User: Which surface of Pal, the bacterial peptidoglycan-associated lipoprotein, does this nanobody cover?

Target: MDLNTKTLDEINKESPLQPVFFNLDSAEIAEDGQSALQQNSEILEQYDNWVVTVEGHCDERGTAEYNLALGERRALAARNYLVSLGIPADRVKTVSYGKEFPFDPGHSEDAWSKNRRAHFVVTGK

Starting binder: EVQLVESGGGLVQAGGSLRLSCAASGFISGIYSVDWYRQAPGKQRVVVASIRSSGETKYSNSVKGRFTISRDNAKNTVYLQMNSLKPEDTAVYYCAALVFTSGYGSIPYWGQGTQVTVSS

Predicted complex (target, then binder):
């Protein structure tokens, strides 16, 4: 599958880059997150023309201001990990949604665990 | 900096339609996404739709299939087409833009909001 023949929208619908999930109040990259970032780095090496944006996300608990900052820390942690694996820094941008755009709007740990993430979007090629 | 101006709100009967506009001006080249939020009286502001600069769109489950977000790049305007409106859609609707800084972070900018009221 050659993703470079597709539009950015088509590439992102294929979801070629895995998200990184976080524990409550944490921006630490756990073992599962390290594995996801290693796999993402391999894809980014294969498609060395891509620029990606890391979206930081949080579950609903806490203030909007707190979660905006936490989302930024999560996005930066994921970005810095990719850079440590050899991805050039200018290929990885960050944004934070805080708690404002949940992946699952539910009010249970099942929903909250999905919302605590760094999500990857291909934004340039 | 980026300025956002919403328009198109008003009073509409249940089952009706409205089209909201979010016109962007200023340093718009750095916009990552434009999102529509709504806030009903006494409730938290929640996102309803998003469009990224890539063209990718997302919707909350409560509006999926009824609302459509779109962009006109020539006018620097994002639209929210709202069909099959229900009384529970009554809210102040805000557009927001996430804008890249000169580094690798972002800053949110908000419009002032436009009222949508859906009568039964």
């Amino acid at each position: 599958m050659d993703l470079n023949t597709k539009t950015l929208d088509e590439i992102n619908k294929e979801s070629p880059l895995q998200p990184v999930f976080f524990n409550l109040d944490s921006a630490e990259i756990a073992e599962d997150g390290q594995s996801a970032l290693q796999q993402n780095s391999e894809i980014l090496e294969q498609y060395d023309n891509w620029v990606v944006t890391v979206e930081g996300h949080c579950d609903e608990r806490g203030t909007a201001e707190y979660n905006l900052a936490l989302g930024e820390r999560r996005a930066l942690a994921a970005r810095n990990y990719l850079v440590s694996l050899g991805i050039p820094a200018d290929r990885v941008k960050t944004v934070s949604y805080g708690k404002e755009f949940p992946f699952d709007p539910g009010h249970s740990e099942d929903a909250w665990s999905k919302n605590r993430r760094a999500h990857f979007v291909v934004t340039g090629k | 900096e980026v300025q956002l101006v919403e328009s198109g709100g008003g009073l509409v009967q249940a089952g009706g339609s409205l089209r909201l506009s979010c016109a962007a001006s200023g340093f718009i080249s750095g916009i990552y996404s434009v999102d529509w939020y709504r806030q009903a009286p006494g409730k938290q502001r929640v996102v309803v739709a998003s469009i990224r600069s890539s063209g990718e769109t997302k919707y909350s489950n409560s509006v999926k299939g009824r609302f459509t977000i779109s962009r006109d790049n020539a006018k620097n305007t994002v639209y929210l087409q709202m069909n099959s409106l229900k009384p529970e859609d009554t809210a102040v609707y805000y557009c927001a833009a996430l804008v890249f800084t000169s580094g690798y972070g972002s800053i949110p900018y908000w419009g002032q909001g436009t009222q949508v009221t859906v009568s039964s």

Advisor: It lies across Pal's strands and reaches the neighbouring helices and a loop. All structures and outcomes here are model predictions, not experimental results. Numbering is sequential along each chain, with no antibody scheme.

User: The first trial edits this parent sequence at R52, which forms a salt bridge with target E55 and touches V121. Would you expect R52S to destabilise the complex?

Advisor: Yes, the complex is likely destabilised. Serine makes no lasting contact, and losing the charge pair probably explains the drop.

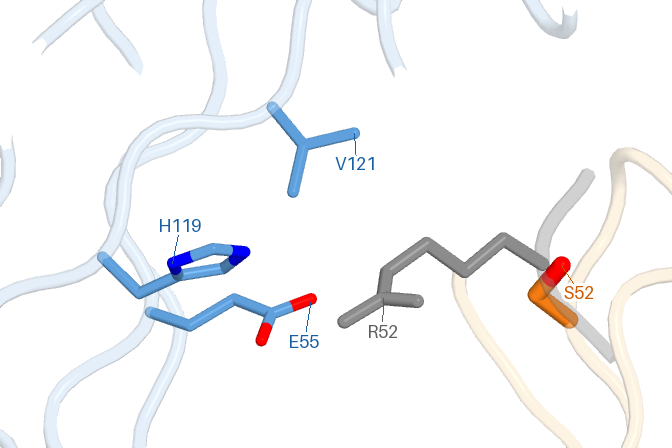
R52S near target E55, H119 and V121, with the old side chain gray, the new one orange and target residues blue. The close-ups each come from a single predicted structure, whose polar contacts are dashed; the discussion ignores those that don't recur across predictions.

User: Binder G105 grazes target E72 and T94. What happens to affinity with G105Q?

Advisor: Predicted affinity holds about steady. Glutamine hydrogen-bonds to target E72 and touches L76, apparently for no net gain, so glycine stays.

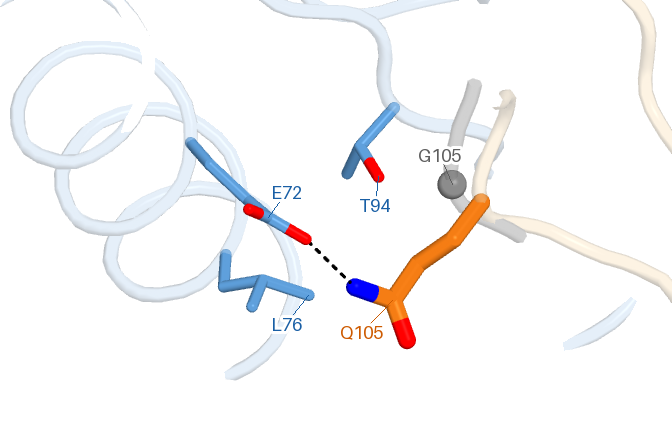
G105Q near target E72, L76 and T94.

User: Binder Y32, in CDR1, rests against target T53, E55, V95 and T123 and hydrogen-bonds to E55. Does Y32I enhance binding?

Advisor: No, it greatly reduces predicted binding. No reliable pose emerges, perhaps because isoleucine lacks both ring and hydroxyl.

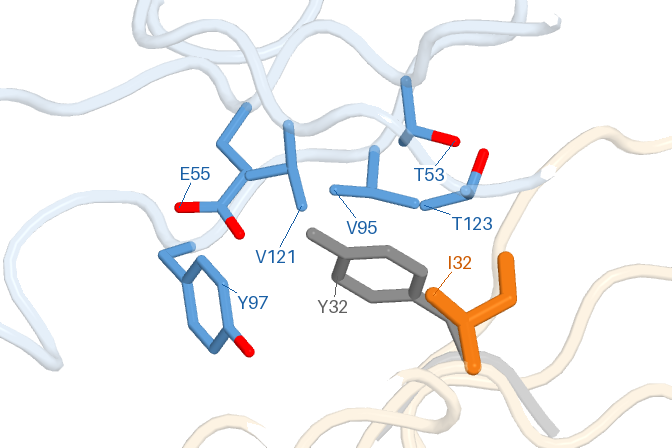
Y32I laid onto the parent's pose, near target T53, E55 and V95.

User: How does Y32G, at the same site, look for binding?

Advisor: Poor; modelled binding deteriorates sharply. The binder cannot be placed confidently, and glycine presumably leaves the tyrosine's space empty.

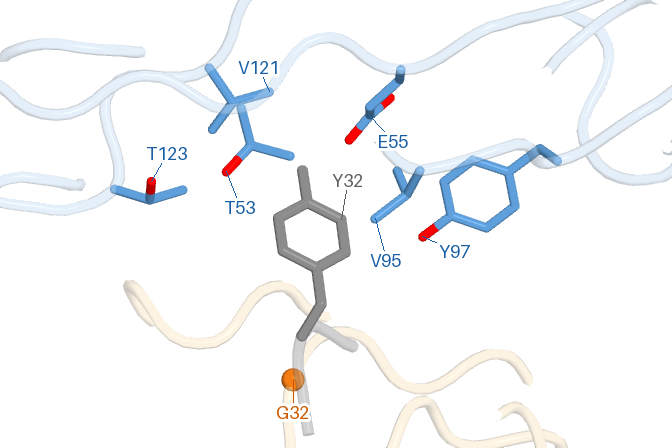
Y32G laid onto the parent's pose, near target T53, E55 and V95.

User: Binder S54, in CDR2, touches target L8. What is the expected affinity change for S54I?

Advisor: An increase, so it joins the parent sequence. Isoleucine meets target T123, plausibly burying more nonpolar surface. Binder P108 also reaches target L68, while binder R52 leaves target V121.

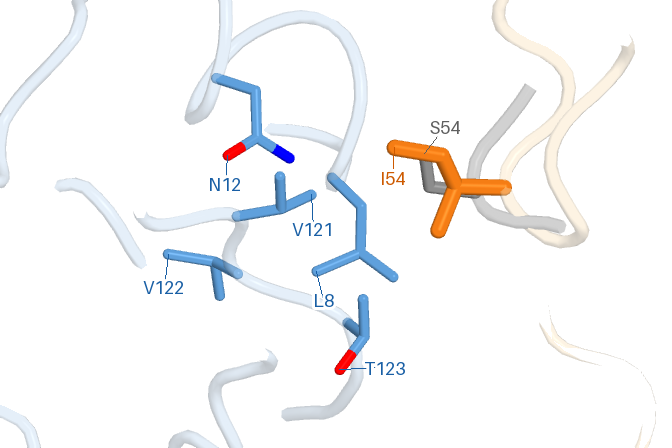
S54I near target L8, V121 and T123.

User: Binder Y32 now touches target T53, E55, V95 and Y97, keeping its hydrogen bond. Would you expect Y32F to destabilise the complex?

Advisor: Yes, it is likely destabilised severely, with no dependable pose. Only the hydroxyl is removed, suggesting that its bond to target E55 matters greatly.

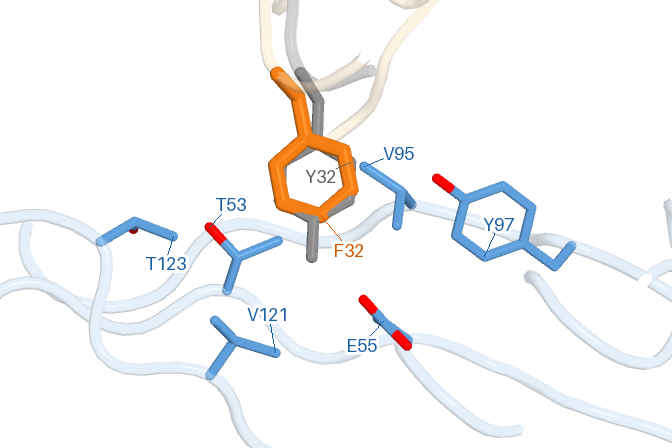
Y32F near target E55, V95 and Y97.

User: Binder S33 hydrogen-bonds to target Y97. What happens to affinity with S33M?

Advisor: Predicted affinity falls steeply. Methionine touches Y97 without the bond, and binder Y37, L98 and S106 lose contact with target E100, Y97 and V95, respectively. Its bulk may push the surfaces apart.

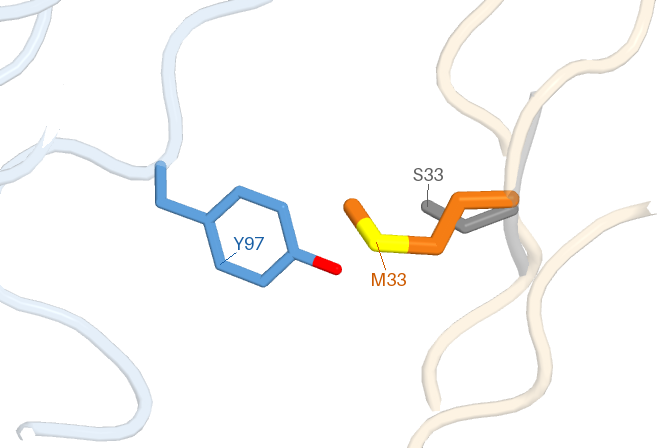
S33M beside target Y97.

User: Does Y32V, replacing the tyrosine bonded to target E55, enhance binding?

Advisor: No, computed binding is far weaker, and the pose is uncertain. Valine is probably too short and cannot supply that hydrogen bond.

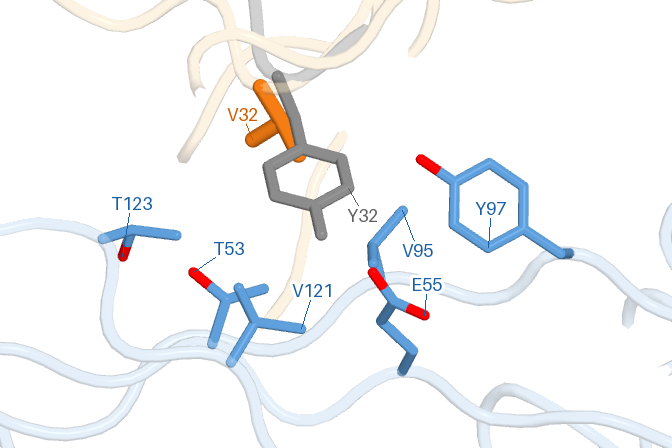
Y32V near target T53, E55 and V95.

User: Binder R52, in CDR2, still pairs with target E55. How does R52Y look?

Advisor: Poor; predicted binding deteriorates badly, with no trustworthy placement. Like serine, tyrosine removes the positive charge, and its rigid ring may also fit poorly.

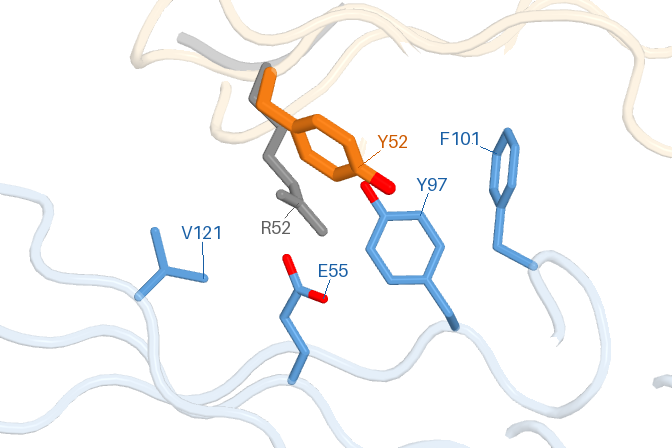
R52Y laid onto the parent's pose, near target E55, Y97 and F101.

User: Binder K58, also in CDR2, lies against target F101. What is the expected affinity change for K58R?

Advisor: A large increase, and the parent sequence takes it up. Arginine keeps F101 and adds a salt bridge to target E55, perhaps through its broader charged tip. Shifts elsewhere may contribute: binder R45 pairs with target E100, and binder L98 meets target S96. Binder Y104 trades backbone bonds with target T94 for a hydrogen bond to R79, while binder V47 leaves target E100.

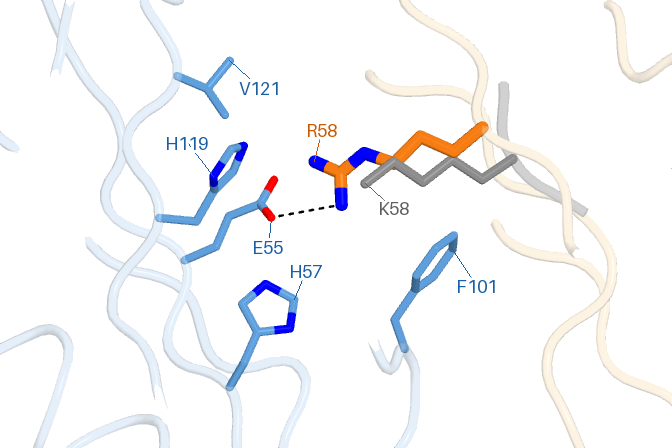
K58R near target E55, H57 and F101.

User: Would you expect R58Y, replacing that arginine beside target E55 and F101, to destabilise the complex?

Advisor: Yes, it is likely destabilised. Tyrosine retains F101 but loses the salt bridge, the probable cause. Hydrogen bonds around binder Y104 and G105 also rearrange.

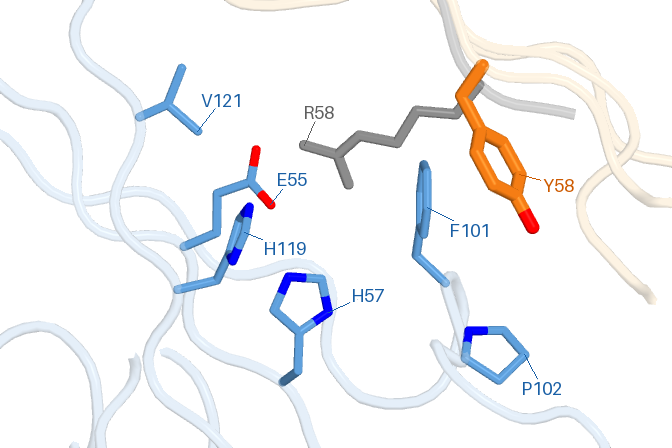
R58Y near target E55, F101 and P102.

User: What happens to affinity when Y32D replaces the ring lying on target T53, E55, V95 and Y97?

Advisor: Modelled affinity falls sharply, and no convincing pose appears. Aspartate gives up the ring and may repel E55.

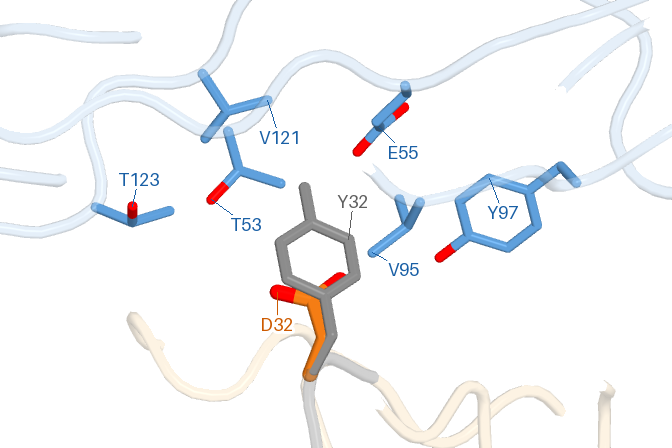
Y32D laid onto the parent's pose, near target E55, V95 and Y97.

User: Binder G105, in CDR3, now makes backbone hydrogen bonds to target E72 and T94. Does G105Y enhance binding?

Advisor: No, it reduces predicted binding. Tyrosine only brushes T94. Binder R45 loses target E100 and binder L98 loses target V95 and S96, despite contacts gained elsewhere. Since glutamine is tolerated in an earlier parent, the bulky ring may be what displaces the loop.

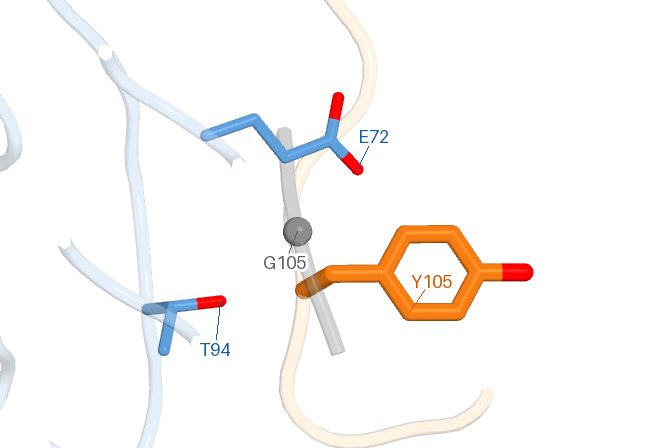
G105Y near target E72 and T94.

User: Binder Y104 leans on target helix residues L76 and R79, hydrogen-bonding to R79. How does Y104H look?

Advisor: Unremarkable, with predicted binding about unchanged, so tyrosine stays. Histidine keeps only L76; the contacts do not explain why this costs so little.

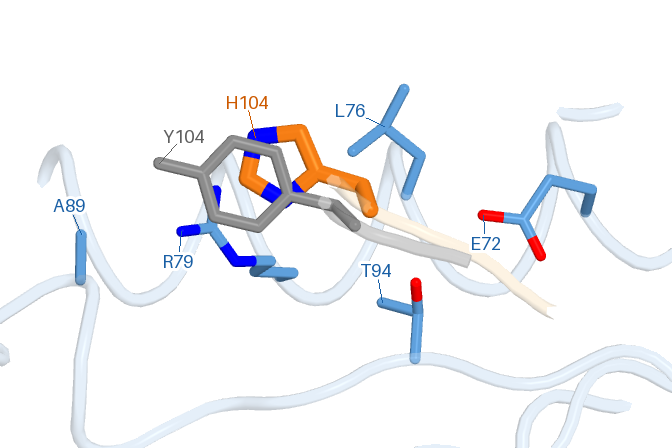
Y104H near target L76 and R79.

User: What is the expected affinity change for Y32L, at the tyrosine bonded to target E55?

Advisor: A large decrease, without a reliable pose. Hydrophobic bulk alone apparently cannot replace tyrosine.

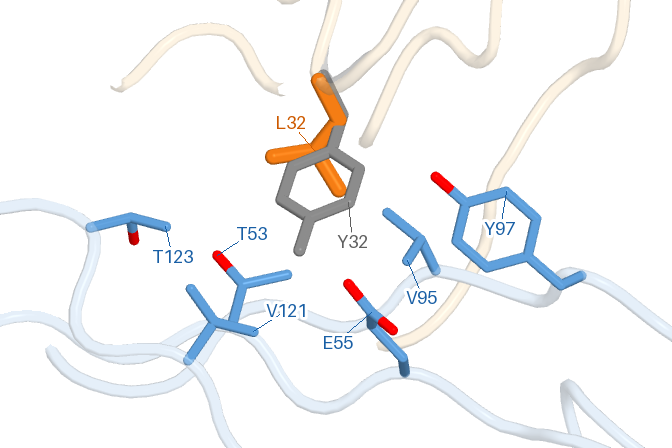
Y32L laid onto the parent's pose, near target T53, E55 and V95.

User: Binder Y104 still contacts target L76 and R79. Would you expect Y104L to destabilise the complex?

Advisor: No, the complex is likely stabilised, and the edit enters the parent sequence. Leucine touches both residues without the hydrogen bond, perhaps fitting better against L76 and the nonpolar stem of R79.

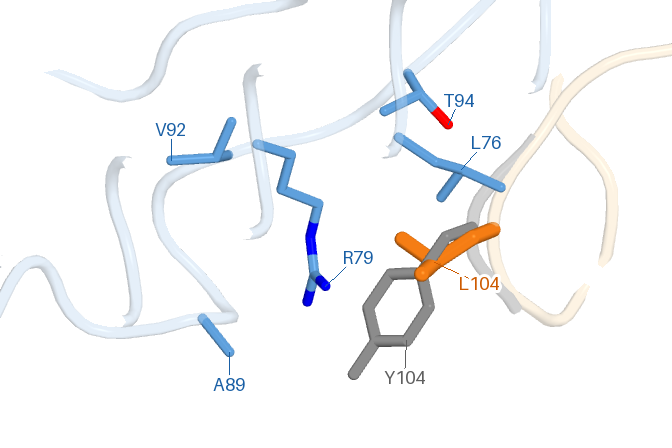
Y104L near target L76, R79 and V92.

User: Which design is best overall?

Advisor: S54I/K58R/Y104L, which has a confident pose and far better predicted binding than the start.

Final binder: EVQLVESGGGLVQAGGSLRLSCAASGFISGIYSVDWYRQAPGKQRVVVASIRSIGETRYSNSVKGRFTISRDNAKNTVYLQMNSLKPEDTAVYYCAALVFTSGLGSIPYWGQGTQVTVSS

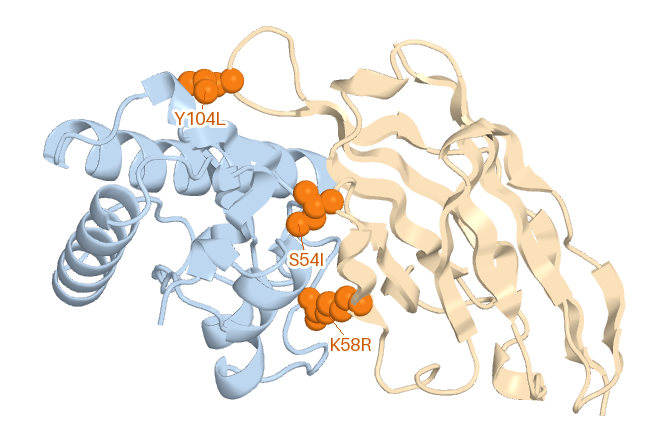
The final complex, target pale blue and binder pale orange, with side chains that differ from the start as orange spheres.

User: What does this target want from a binder?

Advisor: The predictions favor polar partners around target E55: binder Y32 with its hydroxyl, and R52 with its positive charge. They also prefer arginine at binder 58, against target F101, although its salt bridge to E55 is absent from the final model.

Nonpolar side chains suit binder 54, where isoleucine meets target L8 and T123, and binder 104, where leucine meets target L76 and R79. Binder L98 and F100 cover the strands around target V95, and framework Y37, R45 and W110 meet target E100, though no edit tests these.

The predictions argue against replacing binder Y32, even with phenylalanine, or removing the charge at 52 or 58. They also favor keeping binder S33 and G105 small and hydrogen-bonded, avoiding methionine at 33 and tyrosine at 105.